Mutating a minibinder against a TfoX N-terminal domain-containing protein

The target is a TfoX N-terminal domain-containing protein.

Target sequence: MAAPISSEDALERWDLLAAELGDPAISRSRMMGRPILTREGTMFACLNGDSVGFKLGAGTPEHDGALDVPGAELFDPSGKGRPFKDWVSIPLAEAEQWLPFAQCAVMHVAGSEAGSESEAESGSARGA

Starting binder sequence: SKLSKKEKLSILQKLKNGDMSPLNEFKYADDVFEFLDEKGVIEELFGMNAKQMKKKVRKVAEEELASQ

Co-folded model of the target and the binder:
């Protein structure tokens, strides 16, 4: 199944999103026929047809908030009913929400990458 | 979409060798996506940085070639 075709309007709004982020650590590329944005090599946004998937992390307030956007759903780029748990797709009709959620996704991947404790750290949090 | 066996093997060799260009070429991207999805790794790959993704895709391609 081919990548869904993005409309001219979706491509324009995607280009604006990339420009408005303005961070030199952000790069534009493609993933399996789909435009993506990466921050220091980590994907955080993907244009798929007329929607953008954002990596927000299951269980975060940002992920919950994104799912409340009209027409939002878990990101399923294959179209085979295997949605990504950490990613939320937001449709073109709500493109004014793309920038805020892209910024959340940038923070999410930066926090996961740089962040926290050593990945080998055995001090598991019990969810406070 | 209608890749020959020879084309598919050529793509796997590229991926095994660290050449990720087939992931971004319209001619091959759908078949590479389907391959990785059939192997059950596609969601994991979207969660990785580029270095991790390259390592994982190389391993999956190597295992597929070895099973041929």
């Amino acid at each position: 199944m081919a990548a869904p075709i993005s409309s001219e309007d979706a491509l324009e709004r995607w280009d604006l999103l990339a420009a408005e982020l303005g961070d030199p650590a952000i790069s534009r590329s493609r993933m399996m026929g789909r435009p993506i944005l990466t921050r220091e090599g980590t994907m955080f946004a993907c244009l798929n047809g007329d929607s953008v998937g954002f990596k927000l992390g299951a269980g975060t307030p940002e992920h919950d908030g994104a799912l409340d956007v009209p027409g939002a759903e878990l990101f399923d780029p294959s179209g085979k009913g295997r949605p990504f748990k950490d990613w939320v797709s937001i449709p073109l009709a709500e493109a004014e929400q793309w920038l805020p959620f892209a910024q959340c996704a940038v923070m999410h991947v930066a926090g996961s990458e740089a962040g926290s404790e050593s990945e080998a750290e055995s001090g598991s949090a019990r969810g406070a | 979409s209608k890749l020959s066996k020879k084309e598919k093997l050529s793509i796997l060799q590229k991926l095994k060798n660290g050449d990720m260009s087939p992931l971004n070429e319209f001619k091959y991207a759908d078949d590479v996506f389907e391959f990785l999805d059939e192997k059950g790794v596609i969601e994991e790959l979207f969660g990785m940085n580029a270095k991790q993704m390259k390592k994982k895709v190389r391993k999956v391609a190597e295992e597929e070639l070895a099973s041929q």

All structures and binding effects described here are computed predictions, and none has been measured.

Q: The starting binder is the first reference, the design to beat. Its Asn24, in helix 2, grazes target Arg30 and Met32. What does glutamate in place of Asn24 do?

A: This variant is expected to be a stronger binder and becomes the reference. Glu24 lightly touches target Ser29 and Arg30, and binder Val32 now rests against target Met32. That added packing may help, but the faint contacts of Glu24 itself explain little.

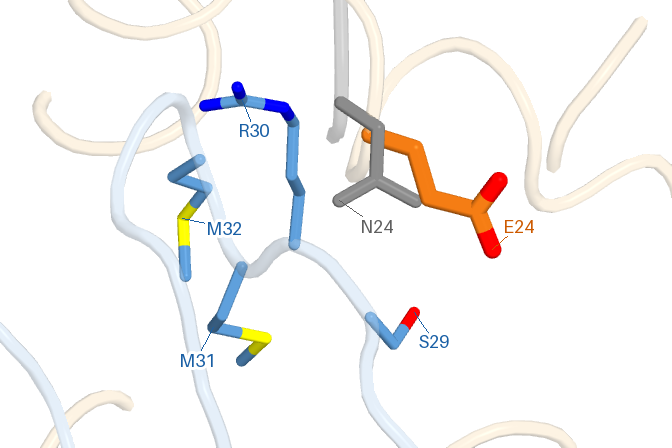
Glutamate (orange) in place of Asn24 (gray), with target Ser29, Arg30, Met31 and Met32 in blue. Only one of the repeated predictions is pictured each time, with dashes for its possible hydrogen bonds; some don't hold up in repeat predictions, and the text doesn't count them.

Q: Binder Val32, in helix 3, lies against target Met32. How does tyrosine in place of Val32 fare?

A: A much weaker binder is expected, so valine stays. The complex can no longer be modelled with confidence. The large ring and its polar hydroxyl probably fit poorly beside the methionine.

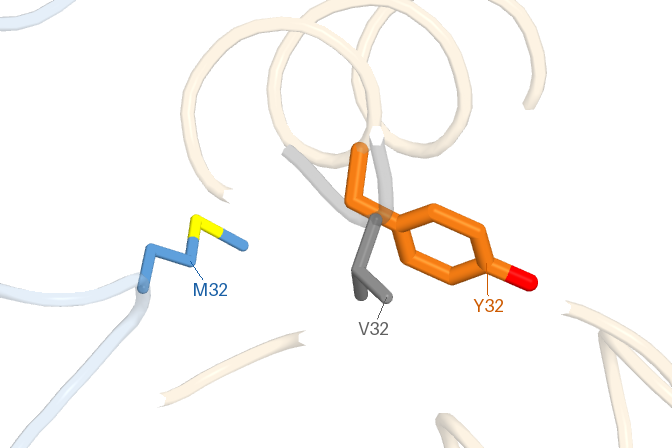
Tyrosine in place of Val32, with target Met32.

Q: Also in helix 3, binder Glu34 just reaches target Lys80. What about tryptophan in place of Glu34?

A: The variant is expected to be a weaker binder and is set aside. Trp34 only brushes the same lysine, while binder Val32 loses its contact with target Met32. Giving up a negative charge near a lysine, with no packing in return, may account for this.

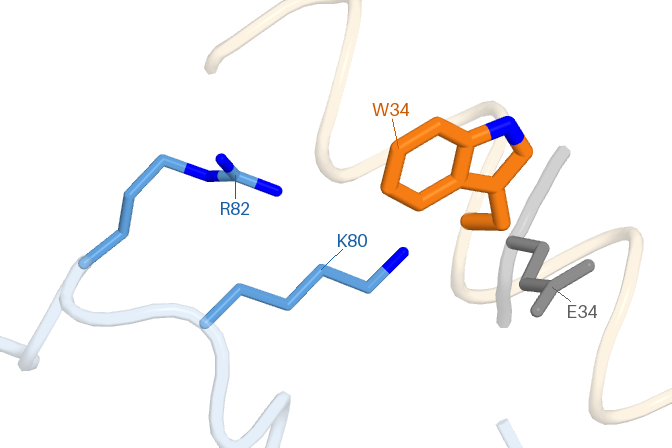
Tryptophan in place of Glu34, with target Lys80 and Arg82.

Q: Binder Leu45, in helix 4, makes glancing contact with target Met31 and Met43. What follows from lysine in place of Leu45?

A: The prediction is a far weaker binder, and leucine is retained. No reliable bound arrangement emerges. A charge may be unwelcome beside two methionines, or the leucine may support the binder's own fold.

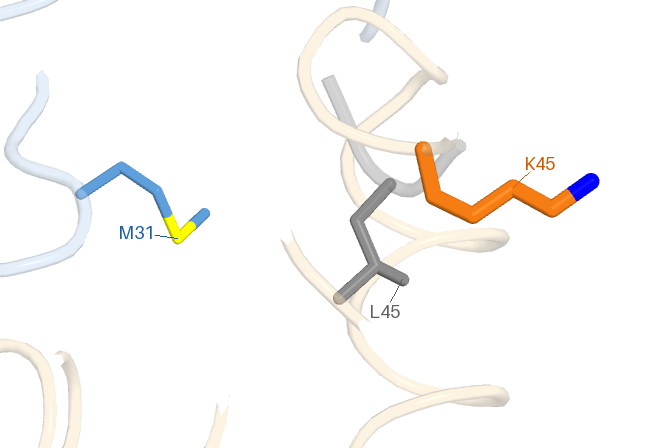
Lysine in place of Leu45, with target Met31.

Q: Binder Asp37, in helix 3, forms a salt bridge with target Arg82. What happens with glutamine in place of Asp37?

A: It is expected to give a weaker binder, so the reference stands. The binder's placement becomes uncertain. A neutral amide cannot form the salt bridge and presumably offers too little to replace it.

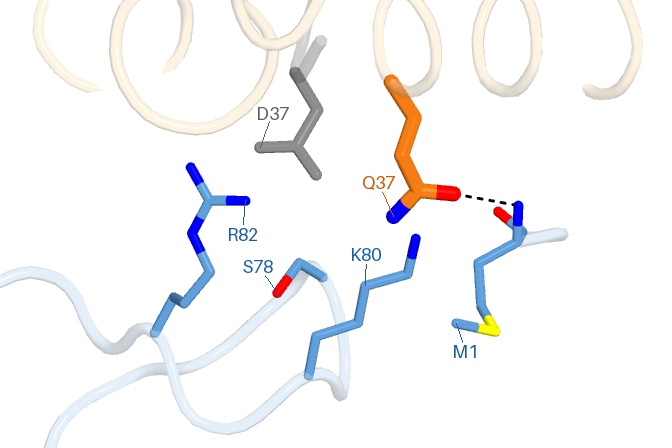
Glutamine in place of Asp37, with target Met1, Ser78, Lys80 and Arg82.

Q: Binder Glu43, in helix 4, lies against target Phe84 and hydrogen-bonds to the backbone of target Lys85. How does methionine in place of Glu43 compare?

A: This variant is expected to be a much weaker binder and is dropped. Its contacts cannot be assigned with confidence. Methionine could still cover an aromatic ring, but it lacks the carboxylate, which points to the hydrogen bond as the likely loss.

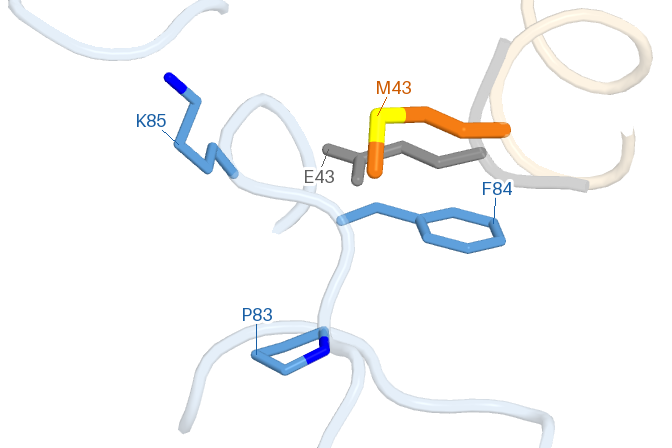
Methionine in place of Glu43, with target Pro83, Phe84 and Lys85.

Q: Binder Leu45 sits at the fringe of target Met31 and Met43. What does glutamate in place of Leu45 do?

A: A far weaker binder is expected, and leucine stays. The model gives no dependable complex. Since both charges fare badly, the position probably needs a nonpolar side chain, however little of the target it touches.

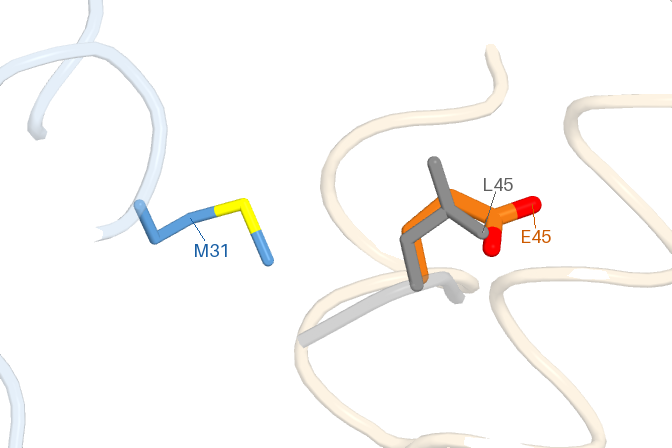
Glutamate in place of Leu45, with target Met31.

Q: Binder Phe33, in helix 3, nestles among target Met32, Arg34, Pro77 and Ser78. What is the effect of leucine in place of Phe33?

A: The mutation is expected to make a much weaker binder and is not kept. How this variant would dock is unclear. Leucine is hydrophobic too, but it likely cannot span these residues as the broad, flat ring does.

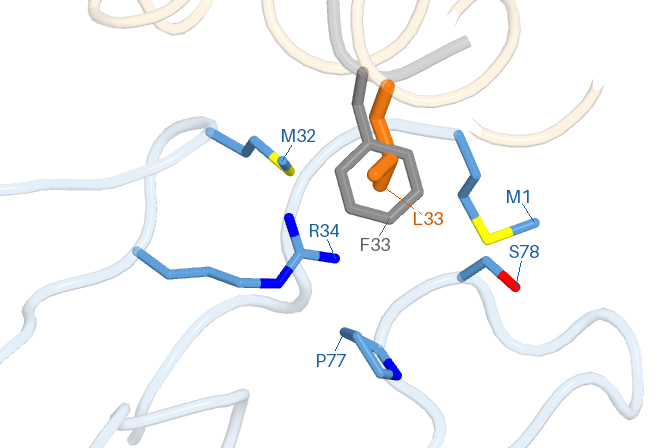
Leucine in place of Phe33, with target Met32, Arg34, Pro77 and Ser78.

Q: Binder Glu43 meets the side chain of target Phe84 and the backbone of target Lys85. What about tyrosine in place of Glu43?

A: The expectation is a far weaker binder, so glutamate remains. No trustworthy binding geometry is found. Neither a flexible nonpolar chain nor a ring with a hydroxyl stands in for glutamate, suggesting that the target backbone favors a carboxylate partner here.

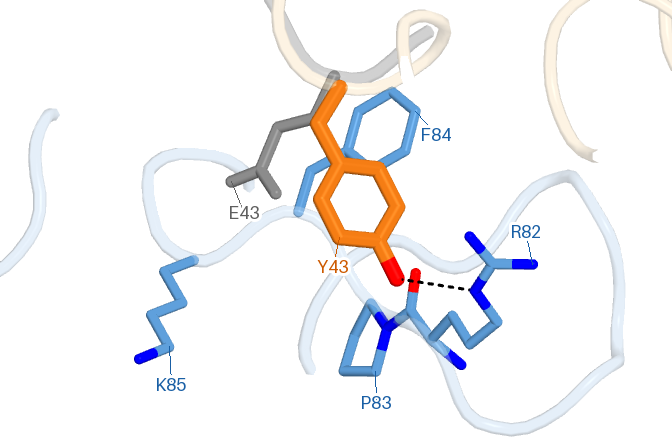
Tyrosine in place of Glu43, with target Arg82, Pro83, Phe84 and Lys85.

Q: Binder Gly47, in helix 4, has only marginal contact with target Lys55. How does asparagine in place of Gly47 fare?

A: This variant is expected to be a much stronger binder and becomes the reference, carrying Glu24 with it. Asn47 makes a backbone hydrogen bond with target Lys55 and also hydrogen-bonds to target Trp87. Its small amide seems to reach a polar partner that glycine, lacking a side chain, leaves unused.

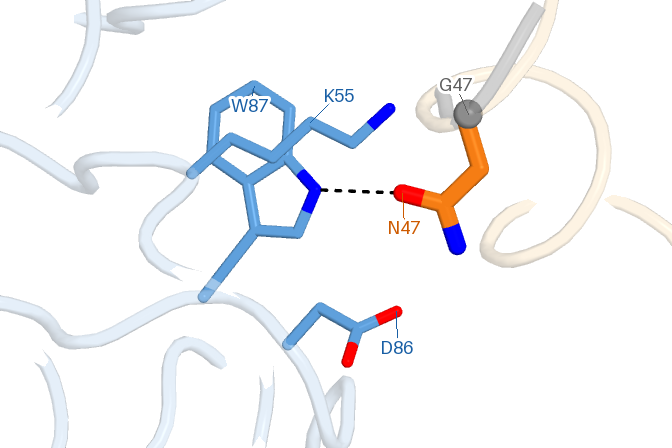
Asparagine in place of Gly47, with target Lys55, Asp86 and Trp87.

Q: Binder Phe46, in helix 4, is surrounded by target Met31, Met43, Cys46, Phe75, Phe84 and Trp87. What comes of serine in place of Phe46?

A: A weaker binder is expected, and phenylalanine stays. Ser46 reaches only target Phe84 and Trp87. Binder Leu23 gains contact with target Met31, and binder Asn47 a hydrogen bond to target Asp86, but these apparently do not make up for an underfilled hydrophobic pocket.

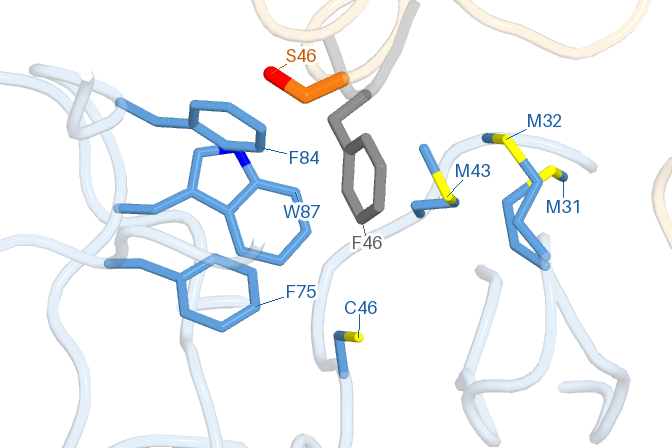
Serine in place of Phe46, with target Met31, Met43, Cys46, Phe75, Phe84 and Trp87.

Q: Binder Asn49, in a loop, skims target Gly41 and Thr42. What does tyrosine in place of Asn49 do?

A: The variant is expected to be a far weaker binder and is discarded. Tyr49 adds only faint contacts with target Glu40 and Glu113, and binder Glu34 loses the salt bridge it makes with target Lys80 in the reference. The loop may prefer asparagine's backbone geometry, though the contacts do not clearly explain so large an effect.

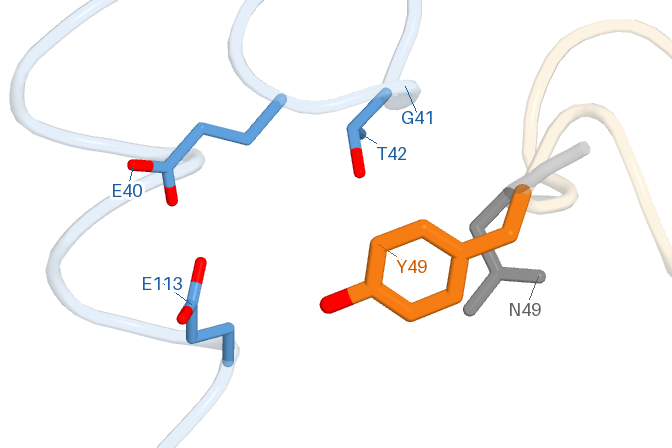
Tyrosine in place of Asn49, with target Glu40, Gly41, Thr42 and Glu113.

Q: In the reference, binder Glu24 lightly touches target Arg30. What happens with tyrosine in place of Glu24?

A: An about equally strong binder is expected, so glutamate is kept. Tyr24 leans on target Met31 to no evident net benefit. A negative charge therefore seems unnecessary at this position.

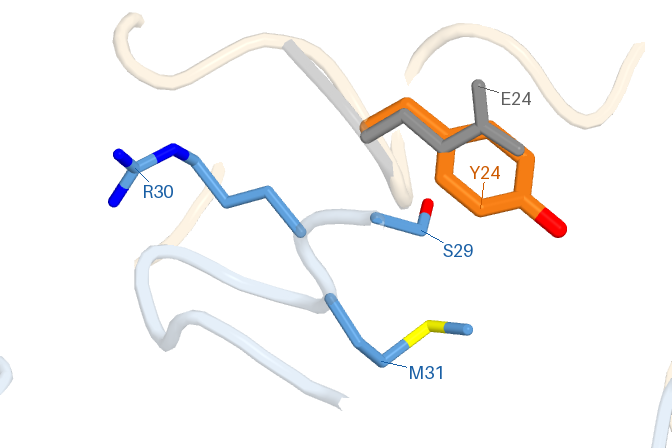
Tyrosine in place of Glu24, with target Ser29, Arg30 and Met31.

Q: Binder Asp37 now forms salt bridges with target Lys80 and Arg82. How does histidine in place of Asp37 compare?

A: Predicted binding is about the same, and aspartate stays. His37 presses against target Met1, Lys80 and Arg82, hydrogen-bonds to target Ser78 and makes a backbone hydrogen bond with Arg82. Binder Asp30 and Phe33 gain contact with Met1, while binder Glu34 loses its bonds to Met1 and Lys80. The new contacts plausibly offset the lost salt bridges, which glutamine apparently cannot manage.

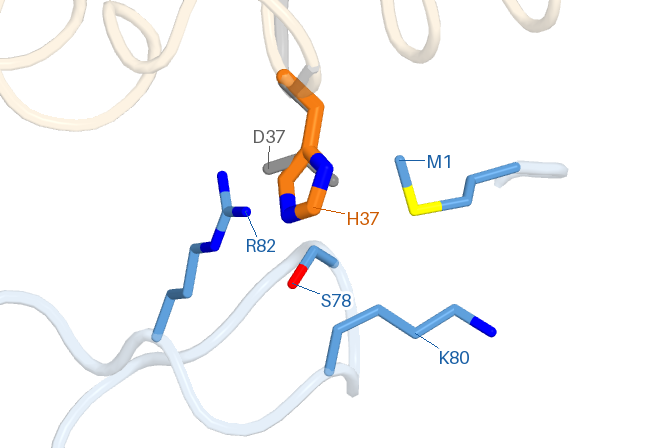
Histidine in place of Asp37, with target Met1, Ser78, Lys80 and Arg82.

Q: Binder Leu36, in helix 3, sits against target Met32. What about methionine in place of Leu36?

A: This variant is expected to be a comparable binder, leaving the reference unchanged. Met36 keeps the same contact, probably because the two side chains are alike in size and hydrophobicity.

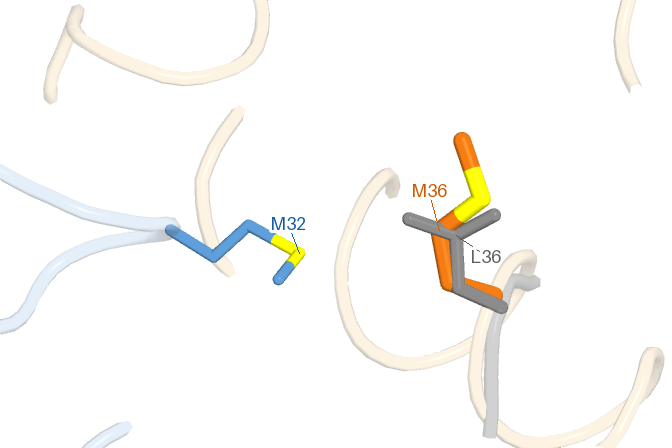
Methionine in place of Leu36, with target Met32.

Q: Binder Glu24 lies just within reach of target Arg30. What follows from methionine in place of Glu24?

A: Neither a stronger nor a weaker binder is expected, and Glu24 remains. Met24 still grazes the arginine. Binder Leu23 gains contact with target Met31 as binder Phe46 loses it, and binder Leu36 parts from target Met32. Position 24 appears to be a tolerant site at the rim.

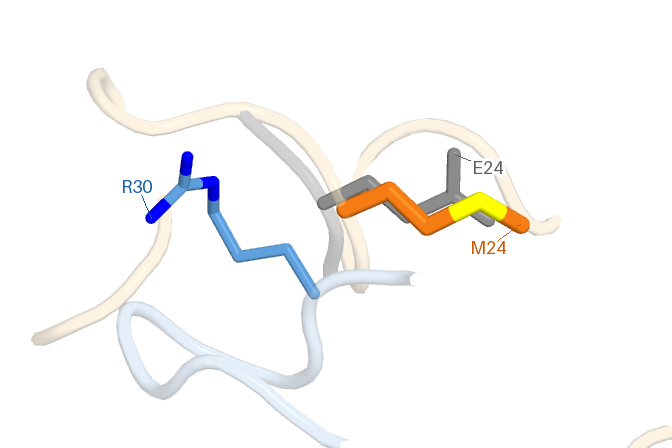
Methionine in place of Glu24, with target Arg30.

Q: Binder Asp30, in helix 3, touches target Ala2 and hydrogen-bonds to the backbone of target Ala3. What does tryptophan in place of Asp30 do?

A: It is expected to produce a much weaker binder and is not adopted. Trp30 covers target Met1, Ala2 and Ala3 and hydrogen-bonds to the Met1 backbone, while binder Glu34 loses its own bond there. The bond to Ala3 also goes. Packing against a possibly mobile chain end may be worth little, but the size of the loss is unexplained.

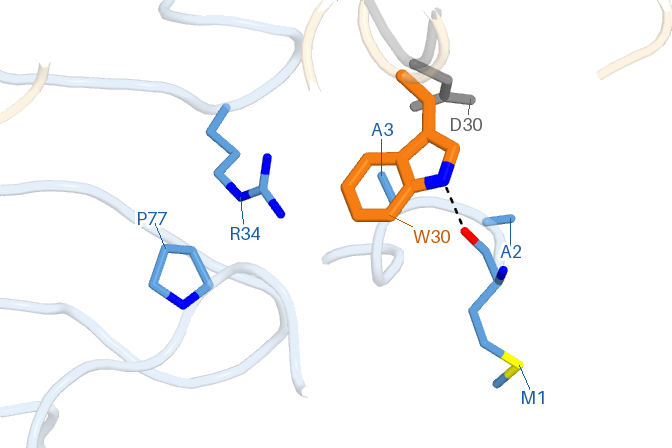
Tryptophan in place of Asp30, with target Met1, Ala2, Ala3, Arg34 and Pro77.

Q: Binder Val32 still rests on target Met32. How does leucine in place of Val32 fare?

A: A stronger binder is expected, and this variant becomes the reference. Leu32 keeps the methionine contact, and binder Phe26 now settles against target Arg30. Leucine is a little larger than valine and better suited to a helix, so it may improve the fit without the bulk of tyrosine.

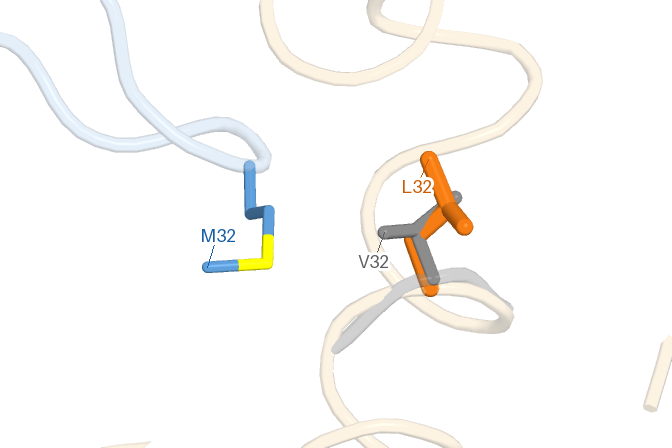
Leucine in place of Val32, with target Met32.

Q: Binder Leu32 now lies against target Met32. What is the effect of arginine in place of Leu32?

A: The variant is expected to be a far weaker binder, so leucine stays. Arg32 finds no lasting partner on the target. Binder Leu23 loses its packing against target Met32, and binder Phe33 separates from target Arg34 and Pro77. A long, charged side chain likely disrupts this hydrophobic cluster.

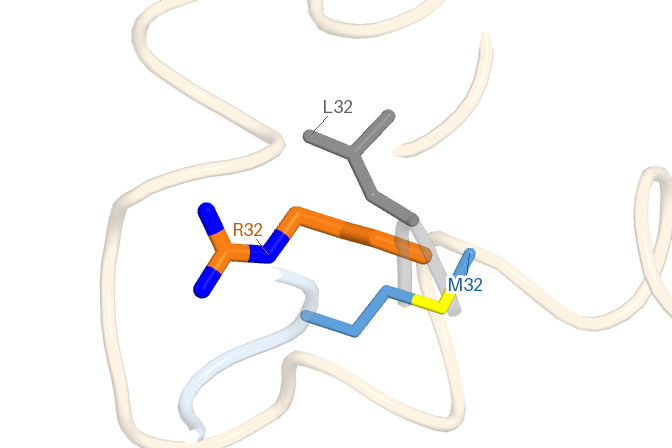
Arginine in place of Leu32, with target Met32.

The best design overall has glutamate in place of Asn24, leucine in place of Val32 and asparagine in place of Gly47. It is expected to be a much stronger binder than the start, and its interface is modelled with confidence.

Final binder sequence: SKLSKKEKLSILQKLKNGDMSPLEEFKYADDLFEFLDEKGVIEELFNMNAKQMKKKVRKVAEEELASQ

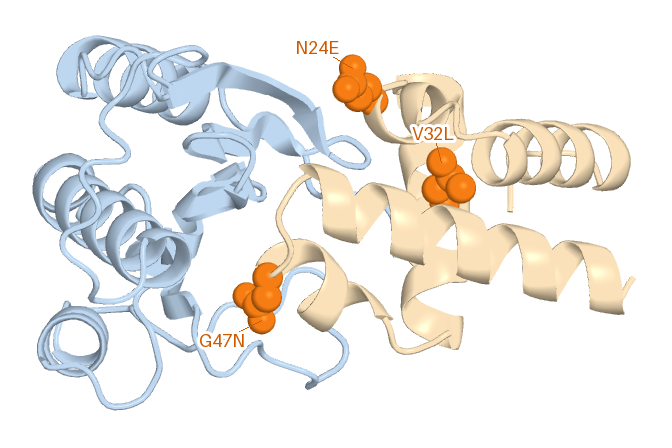
The final complex, with the target in pale blue, the binder in pale orange and the side chains that differ from the start as orange spheres.

Against this target, the predictions favor two hydrophobic anchors. One surrounds target Met32 with binder Leu23, Ala29, Leu32, Phe33, Leu36 and Ile42. There, position 33 prefers its aromatic ring, 32 does best with a medium aliphatic side chain, and 36 accepts leucine or methionine. The other sets the ring of binder Phe46 among target Met43, Cys46, Phe75, Phe84 and Trp87.

Around these anchors, the predictions favor polar binder residues with specific partners: Asn47 for target Trp87, Glu43 for the backbone of target Lys85, Asp30 for the backbone of target Ala3, and aspartate or histidine at 37 for target Lys80 and Arg82. Binder position 24 takes glutamate, tyrosine or methionine about equally. The changes to avoid in the binder are charge at 32 or 45, smaller side chains at 33 or 46, glutamine at 37, loss of the carboxylate at 43, and bulky aromatics at 30, 32, 34 or 49.